# Shaping an antibody against a cupin barrel protein

The starting design is an antibody Fv, with heavy (HC) and light (LC) chains, set against the strands and loops of a Cupin 2 conserved barrel domain-containing protein from Phytohabitans flavus. Every structure here is computed, and the binding verdicts come from those models rather than from measurement.

Target: MVKSEEQTRPVRLDGWRDASLTRIAELPVGVSVVLYEVQPGGCMRLSGQEDHEALMVLAGSGWVEADDGDRQPVGSGHRVSVRPDDSVTIGTERGLALLSIFGGWMLPE

Starting design: VH: EVQLQESGPSLVKPSQTLSLTCSVTGDSKLFEKYNWIRKFPGNKLEYMGYITPVEFINYNPSLESRISITRDTSKNQYYLQLNSVTTEDTATYFCARSTFTFTIRYWGQGTTLTVSS VL: QAVVTQESALTTSPGETVTLTCRSSTGAITTTNFANWVQEKPDHLFTGLIGGTSNRNPGVPARFSGSLIGDKAALTITGAQTEDEAIYFCALLYNFHLVFGGGTKLTVL

Numbering runs sequentially along each chain, and residues without an HC or LC label are the target's. HC Phe31, Phe56 and Phe100 cover a strand surface that includes Leu21, Val34 and Phe102, while the LC meets the Pro28–Val29 loop. Each round alters the parent sequence, the best design so far.

## Round 1

Does changing HC phenylalanine 100 to glutamine and HC phenylalanine 102 to tryptophan improve on the starting affinity?

Prediction: Yes, better affinity. In CDR-H3, HC Gln100 trades some packing for hydrogen bonds to Ser32 and the Gly30 backbone. HC Trp102 adds a ring NH and bonds to the Pro28 backbone, where phenylalanine had no stable contact. Either could help, and both carry forward.

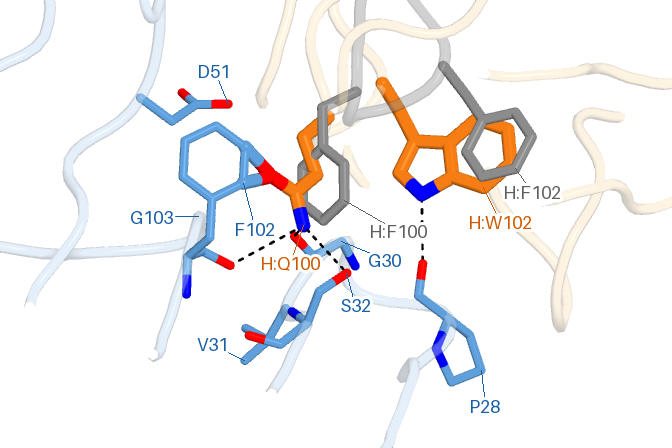
HC phenylalanine 100 to glutamine and 102 to tryptophan near Pro28, Gly30 and Ser32, with old side chains gray, new ones orange and target residues blue. Each close-up shows one of several predicted models, with close polar atoms joined by dashes; the text goes by what most predictions agree on, which may be fewer bonds.

## Round 2

Does changing HC glutamate 55 to arginine and LC leucine 93 to isoleucine weaken or strengthen the association?

Prediction: Weakens it greatly. No reliable pose emerges. HC Glu55 had a salt bridge to Arg9, so charge repulsion is a plausible culprit; LC Leu93 only grazed the target.

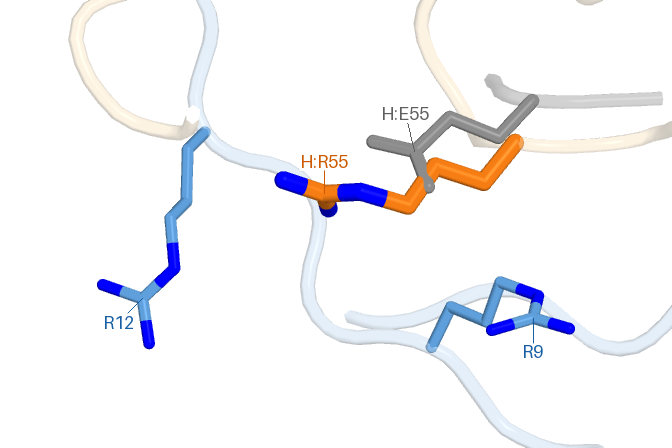
HC glutamate 55 to arginine near Arg9 and Arg12.

## Round 3

After changing HC glutamine 100 to histidine, does the binder hold more or less avidly?

Prediction: More avidly, it seems. Histidine still packs against Gly30 and Phe102, and exchanges glutamine's hydrogen bonds for one to Asp51. A polar ring may suit this border between greasy and acidic surfaces. It joins the parent sequence.

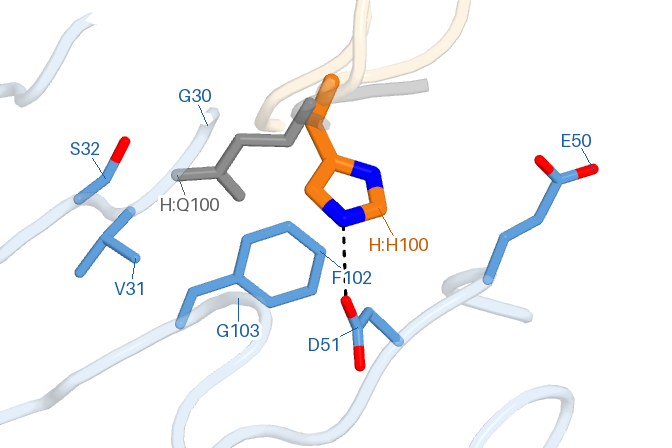
HC glutamine 100 to histidine near Gly30, Asp51 and Phe102.

## Round 4

What does changing HC glutamate 55 to threonine, asparagine 58 to threonine and tryptophan 102 to phenylalanine do to binding?

Prediction: It erodes binding severely. The model cannot settle on a pose. The old residues bonded to Arg9, Glu26 and Pro28 respectively, and the blame cannot be divided.

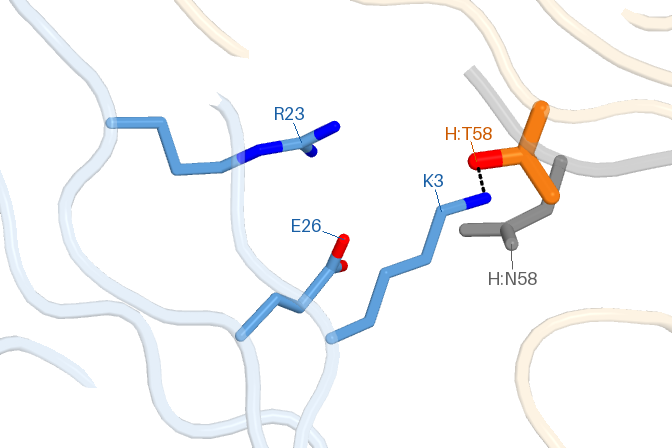
HC asparagine 58 to threonine near Lys3, Arg23 and Glu26.

## Round 5

How does changing HC phenylalanine 56 to tryptophan stack up against the parent sequence?

Prediction: Behind it. The larger CDR-H2 ring reaches Leu21 and Ser32, but the HC Lys29–Glu50 salt bridge and HC Asn58–Glu26 hydrogen bond disappear. In this setting, the bulk may unsettle other contacts.

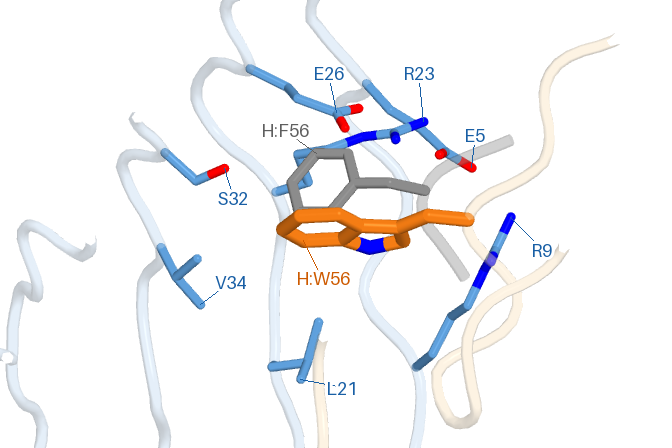
HC phenylalanine 56 to tryptophan near Leu21, Arg23, Ser32 and Val34.

## Round 6

Does changing HC lysine 29 to glycine, leucine 30 to proline and tyrosine 50 to leucine give better affinity?

Prediction: No, far poorer affinity. The pose shifts. HC Gly29 gives up lysine's bonds to Gly48 and Glu50, and HC Leu50 lacks the hydroxyl that bonded to Glu26. HC Pro30 still touches Trp16 but may constrain CDR-H1.

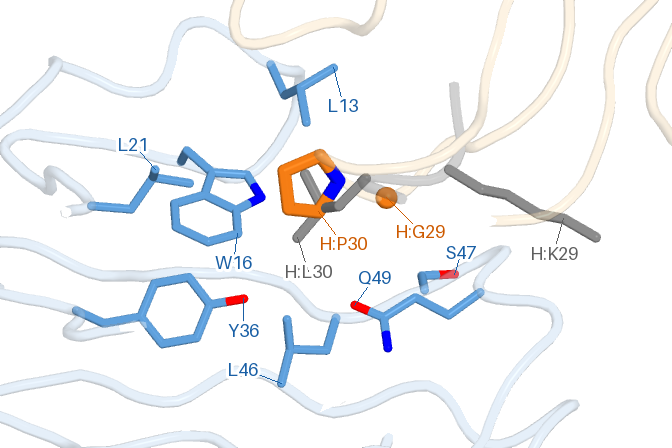
HC leucine 30 to proline and lysine 29 to glycine near Leu13, Trp16 and Ser47.

## Round 7

Does changing HC lysine 29 to glycine and LC phenylalanine 34 to leucine weaken or strengthen the association?

Prediction: Strengthens it. Lysine's bonds go again, but HC Glu32 and His100 now engage Glu50, perhaps helped by glycine's flexibility. LC Leu34 preserves the packing on Val29. Both changes stay, suggesting glycine alone does not explain round 6.

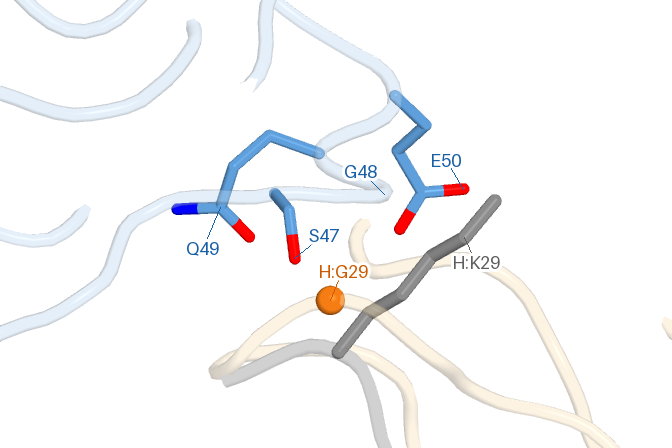
HC lysine 29 to glycine near Gly48 and Glu50.

## Round 8

After changing HC phenylalanine 56 to tryptophan, HC threonine 101 to serine and LC isoleucine 29 to valine, does the binder hold more or less avidly?

Prediction: More avidly, it seems. HC Trp56 leaves Leu21 and adds Glu26, Ser32 and Phe102. HC Ser101 bonds to Asp51, whereas threonine only brushed the target. LC position 29 stays out of contact. All three carry forward; given round 5, tryptophan's value apparently depends on its company.

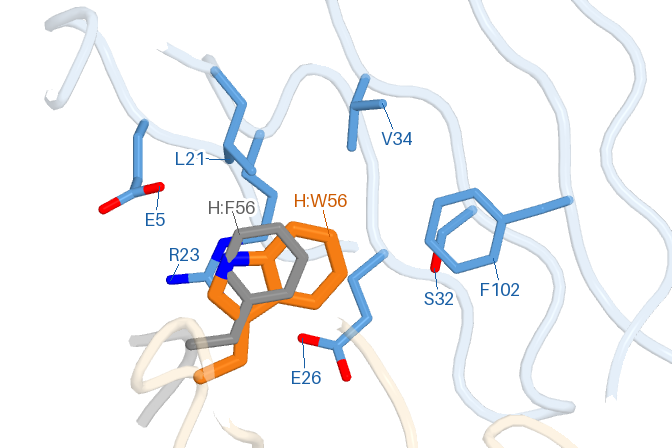
HC phenylalanine 56 to tryptophan near Glu26, Ser32, Val34 and Phe102.

## Round 9

What does changing HC leucine 30 to phenylalanine do to binding?

Prediction: It erodes binding severely. The ring keeps Trp16 and Tyr36 and adds Leu13, Leu46 and Gln49, yet HC Trp102 and LC Leu93 lose Val29. Its bulk may tilt the antibody.

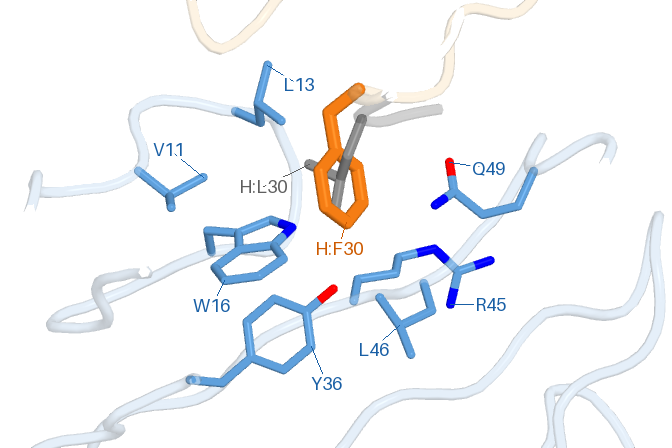
HC leucine 30 to phenylalanine near Trp16, Tyr36 and Leu46.

## Round 10

How does changing HC phenylalanine 31 to arginine and glutamate 32 to glycine compare with the parent sequence?

Prediction: Behind it. HC Arg31 gains a salt bridge to Glu53 but abandons Leu21 and Val34, while HC Gly32 loses Glu50. The new charge pair probably cannot repay those losses.

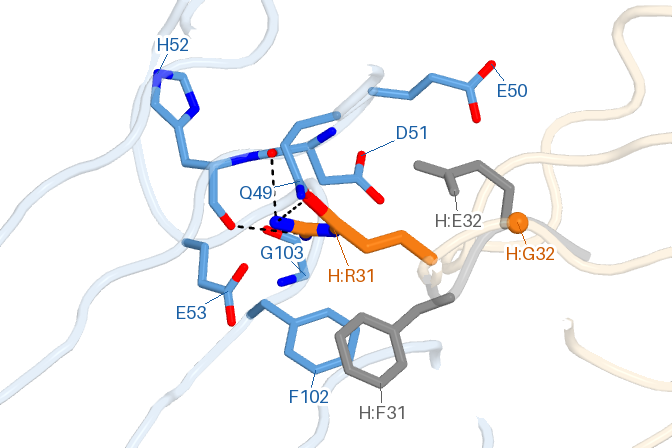
HC phenylalanine 31 to arginine and glutamate 32 to glycine near Glu50, Glu53 and Phe102.

## Round 11

Does changing HC glycine 29 to threonine and LC threonine 32 to tryptophan give better affinity?

Prediction: No, poorer affinity. LC Trp32 turns a light touch on Val29 into packing, but HC Thr29, like glycine, only skims the Gly48 loop. HC Glu32 loses Glu50, possibly because its own loop stiffens.

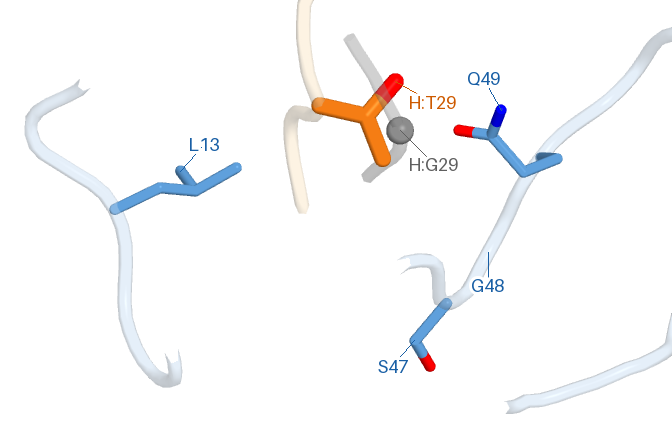
HC glycine 29 to threonine near Ser47, Gly48 and Gln49.

## Round 12

Does changing HC aspartate 27 to tyrosine, HC isoleucine 57 to aspartate and LC leucine 93 to isoleucine weaken or strengthen the association?

Prediction: Does neither. HC position 27 loses only a marginal contact, HC position 57 still bonds to Lys3 through its backbone, and LC Ile93 keeps Val29. This points toward HC Arg55 as the trouble in round 2. The parent sequence stands.

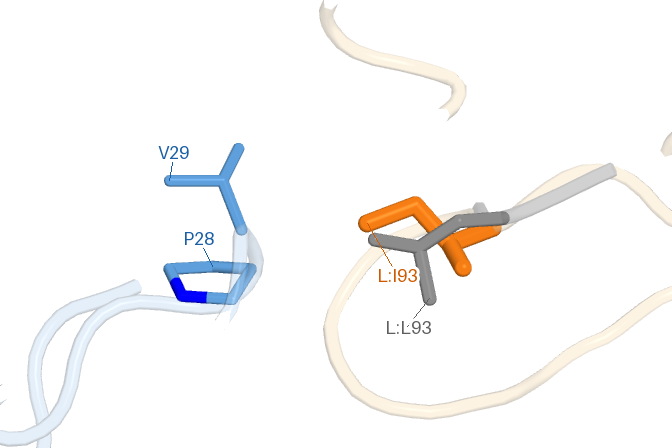
LC leucine 93 to isoleucine near Pro28 and Val29.

## Round 13

After changing LC asparagine 95 to serine and phenylalanine 96 to asparagine, does the binder hold more or less avidly?

Prediction: Less avidly, it seems. LC Asn95 was peripheral, but LC Phe96 lay across Lys3, Glu26, Leu27 and Pro28. Its small polar replacement scarcely reaches Glu26, likely the greater loss.

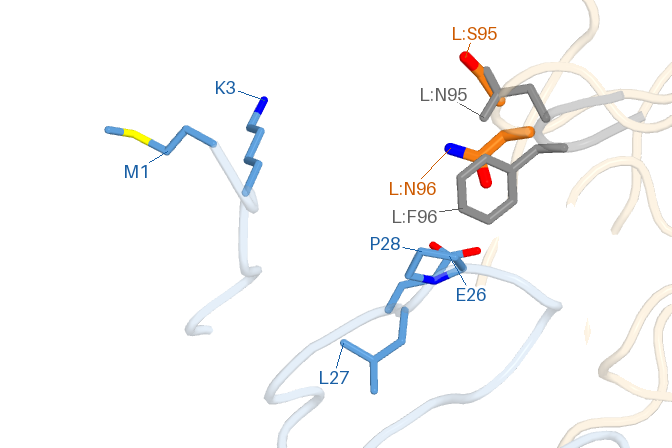
LC phenylalanine 96 to asparagine and asparagine 95 to serine near Lys3, Leu27 and Pro28.

## Round 14

What does changing HC phenylalanine 31 to tyrosine and LC leucine 34 to glycine do to binding?

Prediction: It erodes binding. HC Tyr31 bonds to Tyr36 but, like arginine earlier, leaves Leu21 and Val34. LC Gly34 has no side chain to cover Val29 and Trp105. Both sacrifice hydrophobic packing.

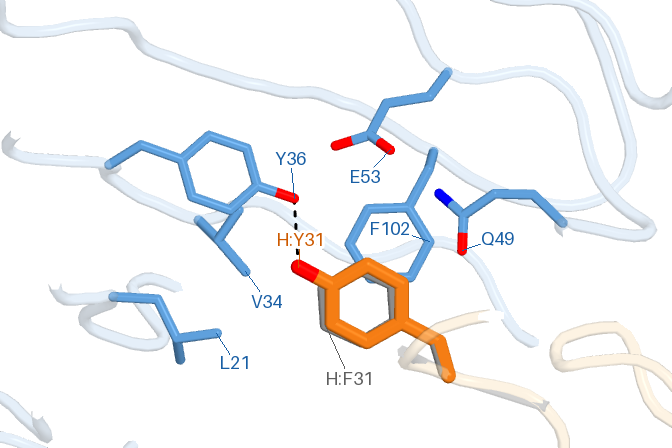
HC phenylalanine 31 to tyrosine near Leu21, Val34 and Tyr36.

## Round 15

How does changing HC tryptophan 56 to phenylalanine and histidine 100 to leucine stack up against the parent sequence?

Prediction: Far behind it. HC Phe56 retreats to Leu21 and Arg23. HC Leu100 still packs on Gly30 and Phe102 but cannot hydrogen-bond to Ser32. Either loss may matter.

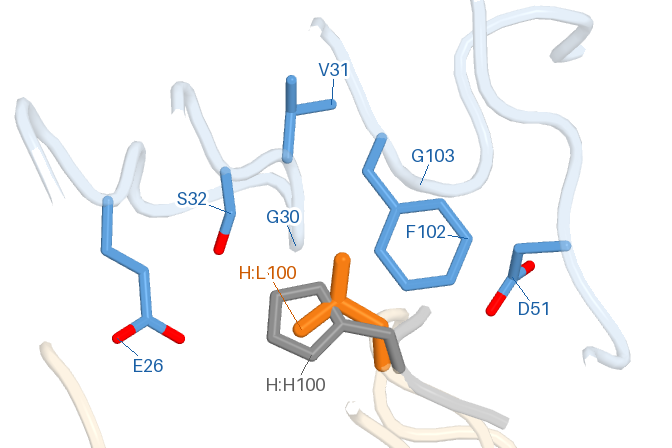
HC histidine 100 to leucine near Gly30, Ser32 and Phe102.

## Round 16

Does changing HC asparagine 58 to glutamate and LC leucine 93 to phenylalanine give better affinity?

Prediction: No, poorer affinity. HC Glu58 loses the Lys3 hydrogen bond and brings negative charge near Glu26, a likely penalty. LC Phe93 moves from Val29 to Pro28.

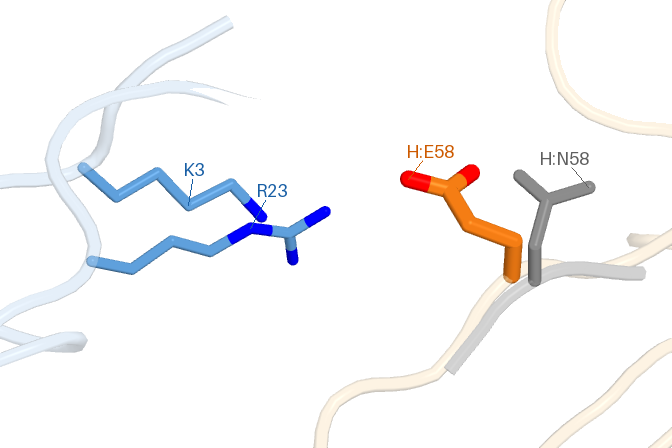
HC asparagine 58 to glutamate near Lys3 and Arg23.

## What the target wants

The best design comes from round 8, with predicted binding far better than the start's. It combines HC Gly29, Trp56, His100, Ser101 and Trp102 with LC Val29 and Leu34.

Final design: VH: EVQLQESGPSLVKPSQTLSLTCSVTGDSGLFEKYNWIRKFPGNKLEYMGYITPVEWINYNPSLESRISITRDTSKNQYYLQLNSVTTEDTATYFCARSTHSWTIRYWGQGTTLTVSS VL: QAVVTQESALTTSPGETVTLTCRSSTGAVTTTNLANWVQEKPDHLFTGLIGGTSNRNPGVPARFSGSLIGDKAALTITGAQTEDEAIYFCALLYNFHLVFGGGTKLTVL

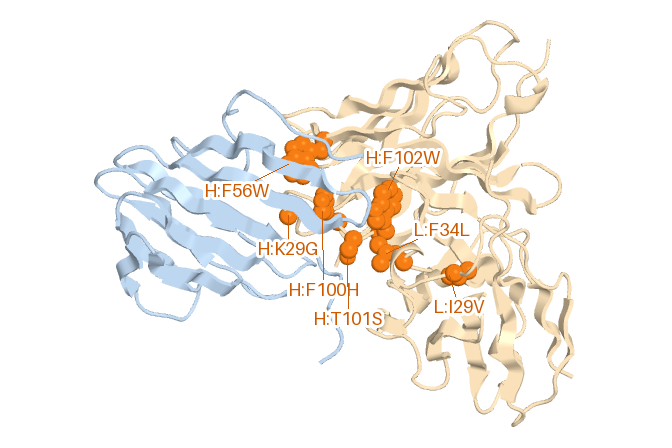
The final complex, with the target pale blue, the binder pale orange and changed side chains as orange spheres.

The predictions favor a snug hydrophobic center: HC Leu30 against Trp16 and Tyr36, HC Phe31 against Leu21, Val34 and Phe102, and, in this background, HC Trp56 across the strands. Around Pro28 and Val29 they favor aromatic LC Phe96 and HC Trp102, with aliphatic residues at LC 34 and 93.

The polar rim appears to want hydrogen-bonding partners: HC His100 for Ser32, HC Ser101 for Asp51, HC Tyr50 for Glu26 and HC Asn58 for Lys3. The models argue against a bulky ring at HC 30 and, less firmly because those changes came in groups, against polar groups at HC 31, shrinking LC 34 or 96, and placing like charges beside Arg9 or Glu26.